The target is the Cupin 2 conserved barrel domain protein from Protofrankia.

Target sequence: MHVSVTAGTALPHDVEATLVRQGLRPYRWSAGPGEIFDEHTHAQHKVLFCVNGKIIFRVGGTDWPMRPGDRLDLPANTRHEAIAGPAGATCVEAFLPATGPQPGDVSV

Starting minibinder sequence: QQQQQLEQQQQEIIDYLERQEPKLSEADRKLIREMIEILRRNPILDDIDDQYELLDLKEKLPEKKRKGLKKFFV

All structures and binding effects described here are computed, not measured.

## Variant 1: Tyr52

What does Tyr52→Asp do in the binder's third helix?

Result: It is predicted to impair binding severely. Tyrosine rests against the target's Arg25 and Phe95 and hydrogen-bonds to their backbones. Aspartate is probably too short to substitute, though the variant cannot be placed reliably.

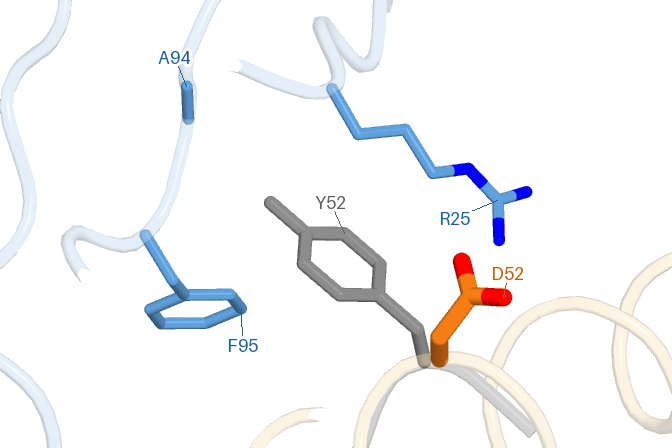
Tyr52→Asp overlaid on the starting pose, with the old side chain gray, the new one orange, and target Arg25, Ala94 and Phe95 blue. Dashes in these pictures mark polar contacts in a single prediction; the description keeps to bonds found in a majority of the models.

## Variant 2: Gln5 and Leu55

What about Gln5→Tyr in helix 1 with Leu55→Phe in helix 3?

Result: This variant is predicted to bind more weakly. Tyr5 gains contacts with target Glu39, Thr41 and Arg79, and Phe55 still meets target Tyr27. Losses elsewhere, including binder Glu59's hydrogen bond to Tyr27, may outweigh the gains.

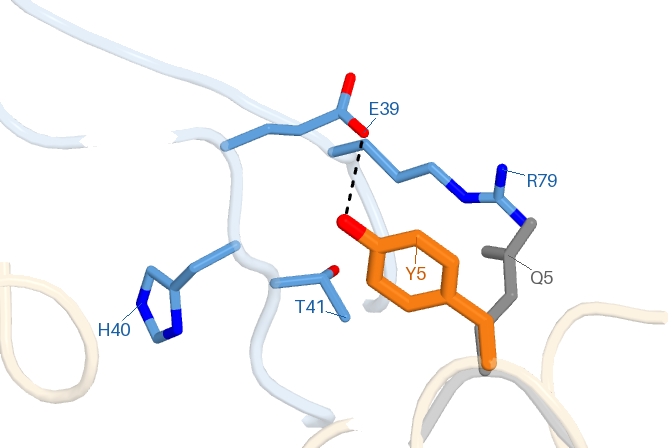
Gln5→Tyr beside target Glu39, His40, Thr41 and Arg79.

## Variant 3: Ile44

How does the loop change Ile44→Asp fare?

Result: Weaker binding is predicted. Either side chain only grazes target Ala43, so direct contacts do not explain the difference.

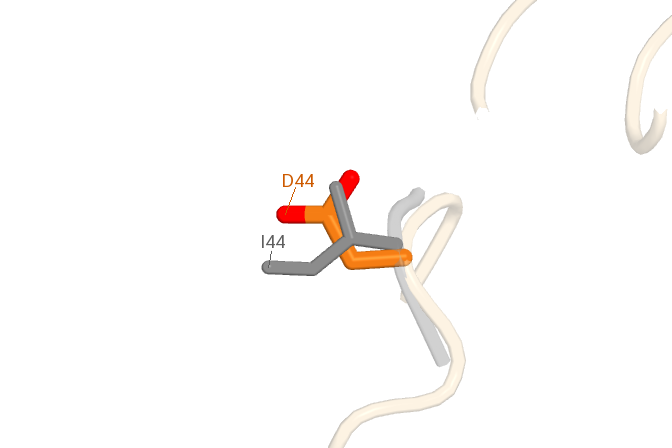
Ile44→Asp, with no target residue close enough to draw.

## Variant 4: Gln2

What follows from Gln2→Pro at the start of helix 1?

Result: The variant is predicted to bind more tightly and becomes the template for further changes. Both residues lie against target Asn77. Proline may steady the helix's first turn, but the contacts offer no explanation.

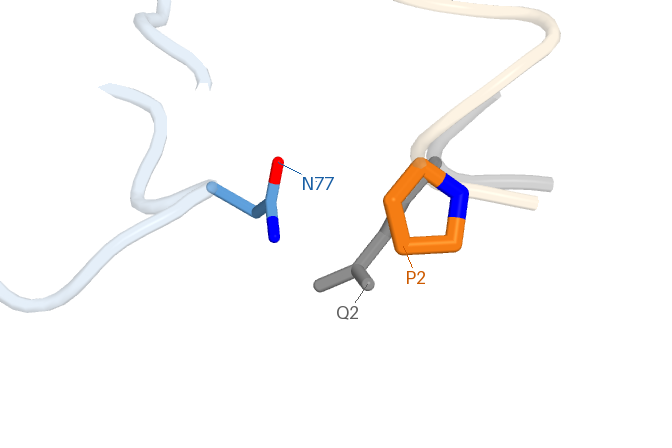
Gln2→Pro beside target Asn77.

## Variant 5: Leu6, Gln9 and Glu59

How do Leu6→Tyr and Gln9→Glu in helix 1 combine with Glu59→Leu in helix 3?

Result: Together they are predicted to impair binding greatly. Tyr6 keeps leucine's partners, but position 9 trades a hydrogen bond to target Thr41's backbone for a salt bridge with target Arg79. Binder positions 58 and 59 also stop hydrogen-bonding to target Tyr27. No single change can be blamed.

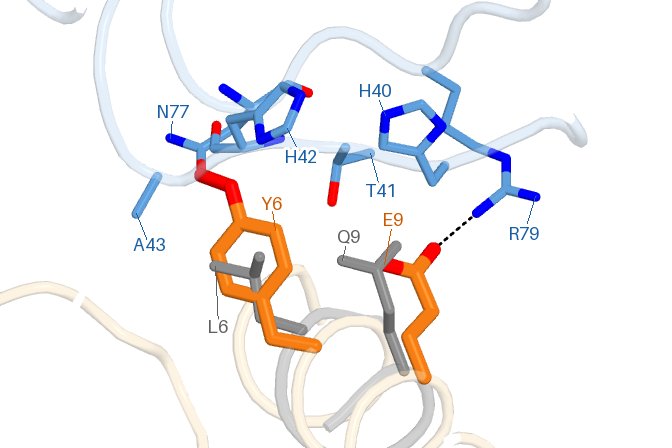
Leu6→Tyr and Gln9→Glu near target Thr41, His42, Ala43 and Arg79.

## Variant 6: Gln5 and Gln51

What happens with Gln5→Glu in helix 1 and Gln51→Leu in helix 3?

Result: The pair is predicted to improve binding, and both join the template. Glu5 turns a simple contact with target Arg79 into a salt bridge. Leu51 keeps glutamine's target neighbors, Gln44 and Phe95, and its nonpolar surface may suit that aromatic ring better. Either change could be responsible.

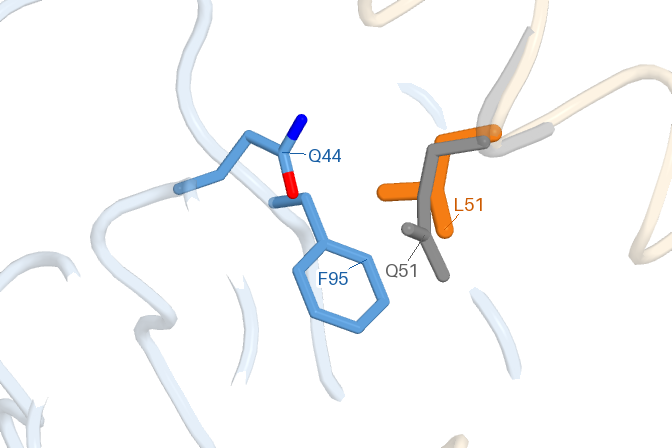
Gln51→Leu beside target Gln44 and Phe95.

## Variant 7: Tyr52, Lys71 and Phe72

What if Tyr52→Arg accompanies Lys71→Gln and Phe72→Tyr in helix 4?

Result: Far weaker binding is predicted, with no dependable model of the complex. In the template, Lys71 lies along target Phe37 and Asp38, while Phe72 only brushes the target. Losing Tyr52's hold on target Arg25 and Phe95 is one plausible cause.

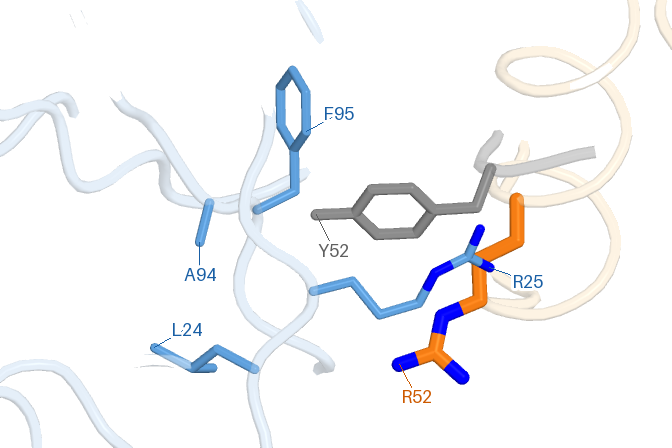
Tyr52→Arg overlaid on the template's pose, near target Arg25 and Phe95.

## Variant 8: Tyr52

How does Tyr52→Glu behave on its own?

Result: The variant is predicted to bind much more weakly. Glutamate touches target Arg25 and Tyr27 but forms no salt bridge. It gives up target Phe95 and both of tyrosine's hydrogen bonds, suggesting that a negative charge cannot replace the ring and hydroxyl.

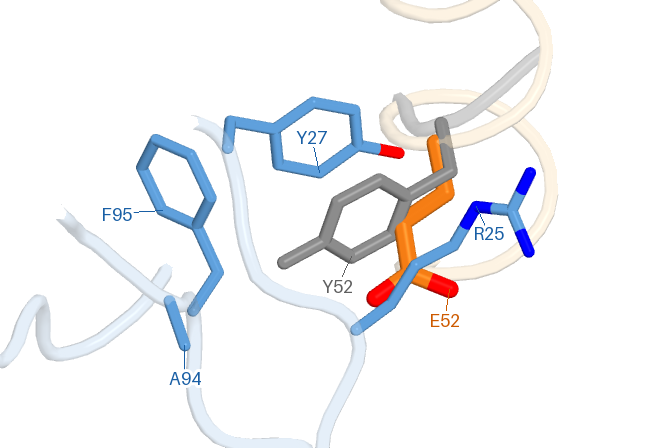
Tyr52→Glu among target Arg25, Tyr27, Ala94 and Phe95.

## Variant 9: Tyr52 and Val74

What comes of Tyr52→Trp with Val74→Trp at the binder's C-terminus?

Result: These changes are predicted to impair binding. Trp52 still packs against target Arg25 and Phe95 but lacks the hydrogen bonds to their backbones. Trp74 touches more of the target than valine does, yet loses a backbone hydrogen bond to target His80. Extra bulk apparently fails to compensate.

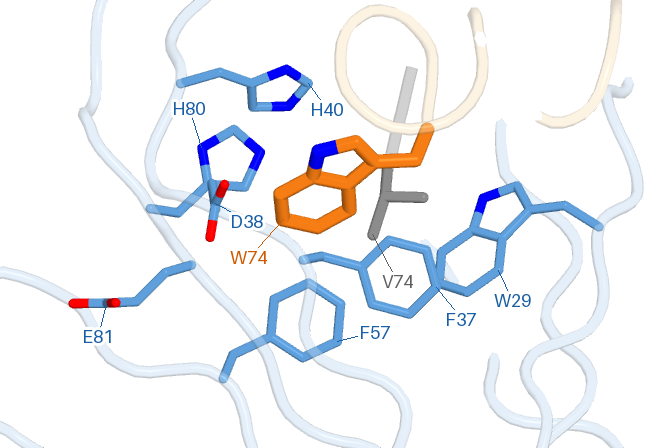
Val74→Trp among target Trp29, Phe37, His40, Phe57 and His80.

## Variant 10: Gln9 and Ile44

Where does Gln9→Gly in helix 1, plus the loop change Ile44→Trp, lead?

Result: Predicted binding is far weaker, and the binder's placement becomes uncertain. Glycine removes the side chain that reaches target His40 and Thr41 and may loosen the helix. Bulky Trp44 could also contribute.

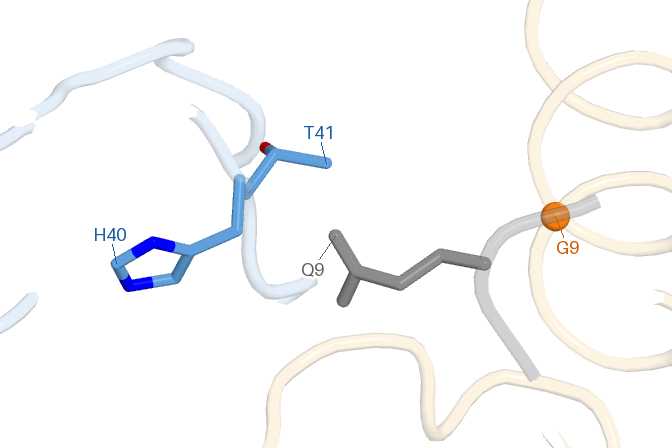
Gln9→Gly overlaid on the template's pose, beside target His40 and Thr41.

## Variant 11: Leu55

What is the effect of Leu55→Lys in helix 3?

Result: It is predicted to impair binding sharply. Lysine gains a salt bridge with target Glu93 and touches target Phe95, but abandons leucine's packing against target Tyr27. Drawing charged groups out of water may cost more than the bridge returns.

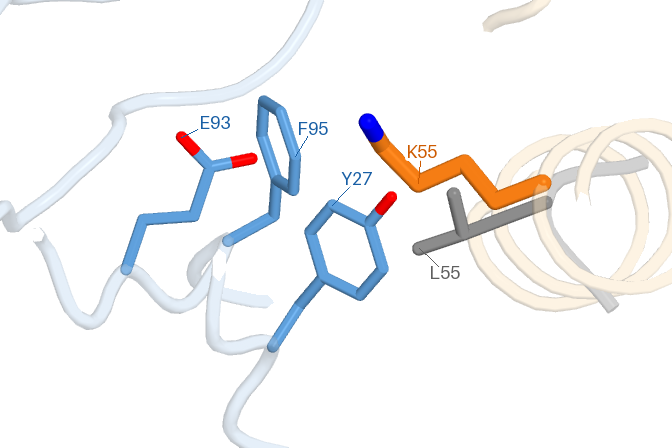
Leu55→Lys near target Tyr27, Glu93 and Phe95.

## Variant 12: Lys58

What does Lys58→Ser do, one helical turn along?

Result: Predicted binding is essentially unchanged, and the template keeps lysine. Binder positions 58 and 59 both lose their hydrogen bonds to target Tyr27, suggesting these add little. Binder Val74's backbone bond to target His40 also disappears.

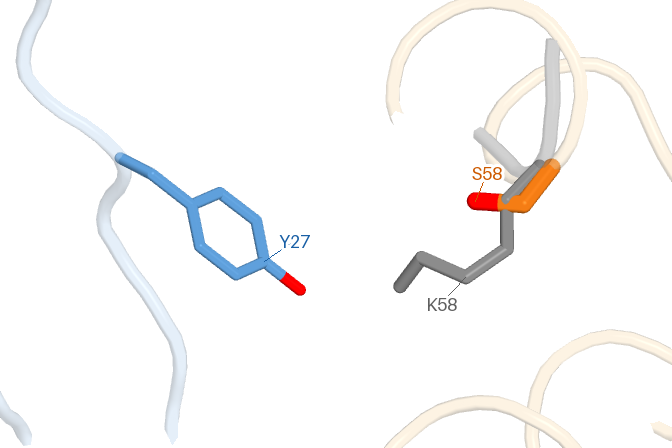
Lys58→Ser beside target Tyr27.

## Variant 13: Leu24, Lys65 and Lys70

How does Leu24→Val in a binder loop fare with Lys65→Gln and Lys70→Gln in helix 4?

Result: This variant is predicted to bind more tightly and becomes the template. Position 70 stays against target Phe37, exchanging its links to target Ser30 and Glu35 for a hydrogen bond to Tyr27. Positions 24 and 65 make no lasting target contact but could affect the binder's fold, so the credit cannot be assigned.

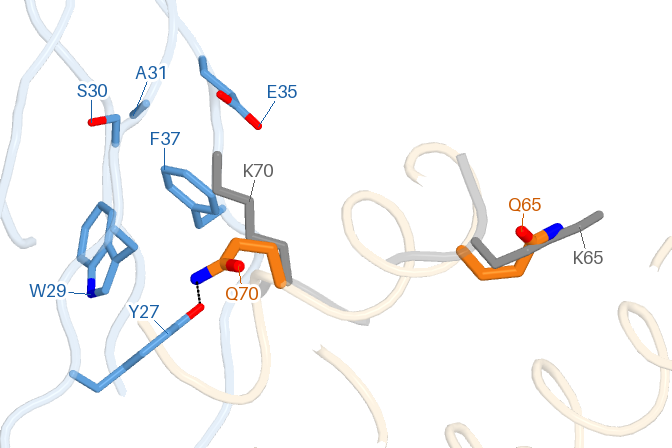
Lys70→Gln and Lys65→Gln, with target Tyr27, Ser30, Glu35 and Phe37.

## Variant 14: Asp15, Lys58 and Glu59

What about Asp15→Asn in helix 1 with Lys58→Ser and Glu59→Gln?

Result: Binding is predicted to stay about level, so the template stands. Position 15 has no stable target partner. Binder positions 58, 59 and 70 lose hydrogen bonds to target Tyr27, perhaps offset by gains such as a salt bridge from binder Lys71 to target Asp38.

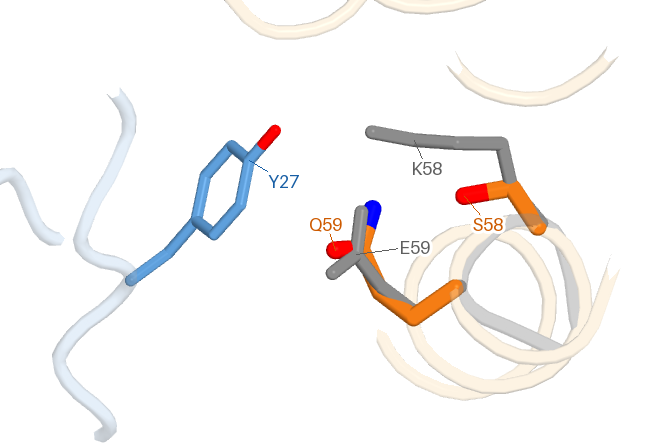
Glu59→Gln and Lys58→Ser beside target Tyr27.

## Variant 15: Leu6 and Ile48

What happens when Leu6→Ile in helix 1 joins Ile48→Pro in helix 3?

Result: The variant is predicted to bind far more weakly. Ile6 loses target His42, while Pro48 keeps target Pro97 but loses Gln44, Phe95 and Leu96. Reduced packing at either site could explain the drop.

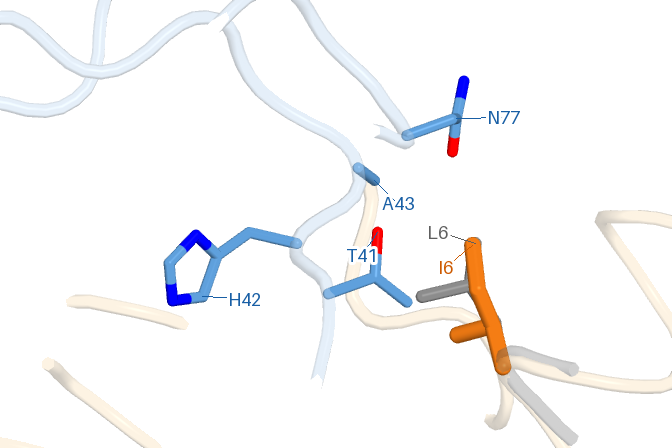
Leu6→Ile near target Thr41, His42, Ala43 and Asn77.

## Variant 16: Tyr52 and Val74

How do Tyr52→Leu and the C-terminal Val74→Met perform together?

Result: They are predicted to impair binding heavily. Leu52 loses target Phe95 and has no hydroxyl to offer the target's backbone, a likely cost given the other changes at this position. Met74 retains target Trp29 and Phe37 but loses Phe57, which may matter too.

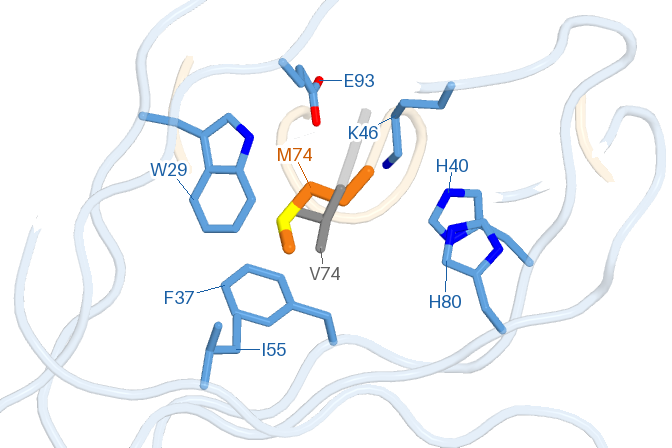
Val74→Met among target Trp29, Phe37, His40, Lys46 and His80.

## Variant 17: Asp49 and Lys71

What do Asp49→Ile in helix 3 and Lys71→Glu in helix 4 bring?

Result: Much weaker binding is predicted, without a trustworthy bound structure. Asp49 only skims target Arg25, whereas Lys71 rests on target Phe37 and Asp38. Glu71 might repel that aspartate, though its effect is not isolated.

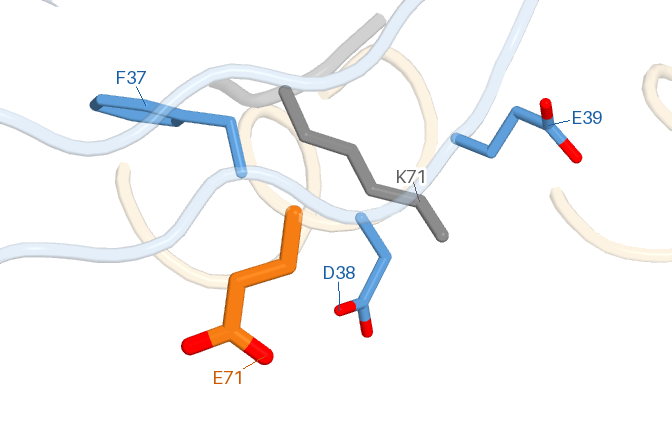
Lys71→Glu overlaid on the template's pose, near target Phe37, Asp38 and Glu39.

## What this target wants

The best design is variant 13, predicted to bind far more tightly than the start. It carries Gln2→Pro, Gln5→Glu, Leu24→Val, Gln51→Leu, Lys65→Gln and Lys70→Gln.

Final sequence: QPQQELEQQQQEIIDYLERQEPKVSEADRKLIREMIEILRRNPILDDIDDLYELLDLKEKLPEKQRKGLQKFFV

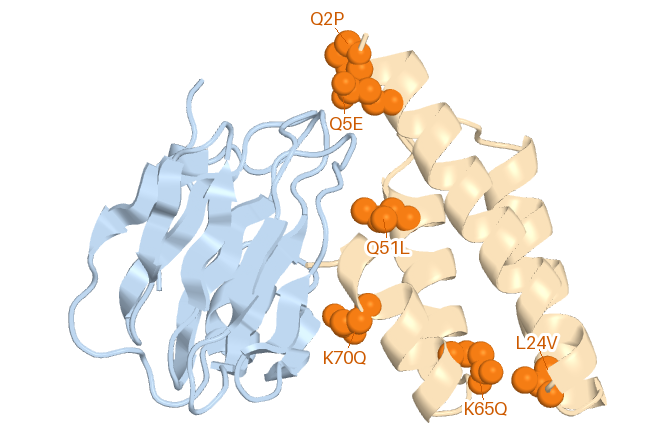
The final complex, with the target pale blue, the binder pale orange and the changed side chains as orange spheres.

The predictions most clearly favor tyrosine at binder position 52, where it both packs against and hydrogen-bonds to target Arg25 and Phe95. Around it, they favor aliphatic side chains: Ile48 and Leu51 against target Gln44 and Phe95, and Leu55 against target Tyr27.

In helix 1, the favored set is Pro2, an acidic Glu5 facing target Arg79, and Leu6 and Gln9 along the target's His40 to Ala43 loop. At the other end, it is neutral, polar Gln70, positive Lys71 beside target Asp38, and compact Val74 among the target's aromatic rings. Only Pro2's gain is isolated; the other retained changes arrive in groups.

The predictions argue against replacing binder Tyr52, or placing lysine at 55 or aspartate at 44. Combined changes also cast doubt on glycine at 9, proline at 48, glutamate at 71 and larger residues at 74. Lys58 appears replaceable, and a new salt bridge does not reliably improve predicted binding when existing contacts are lost to make it.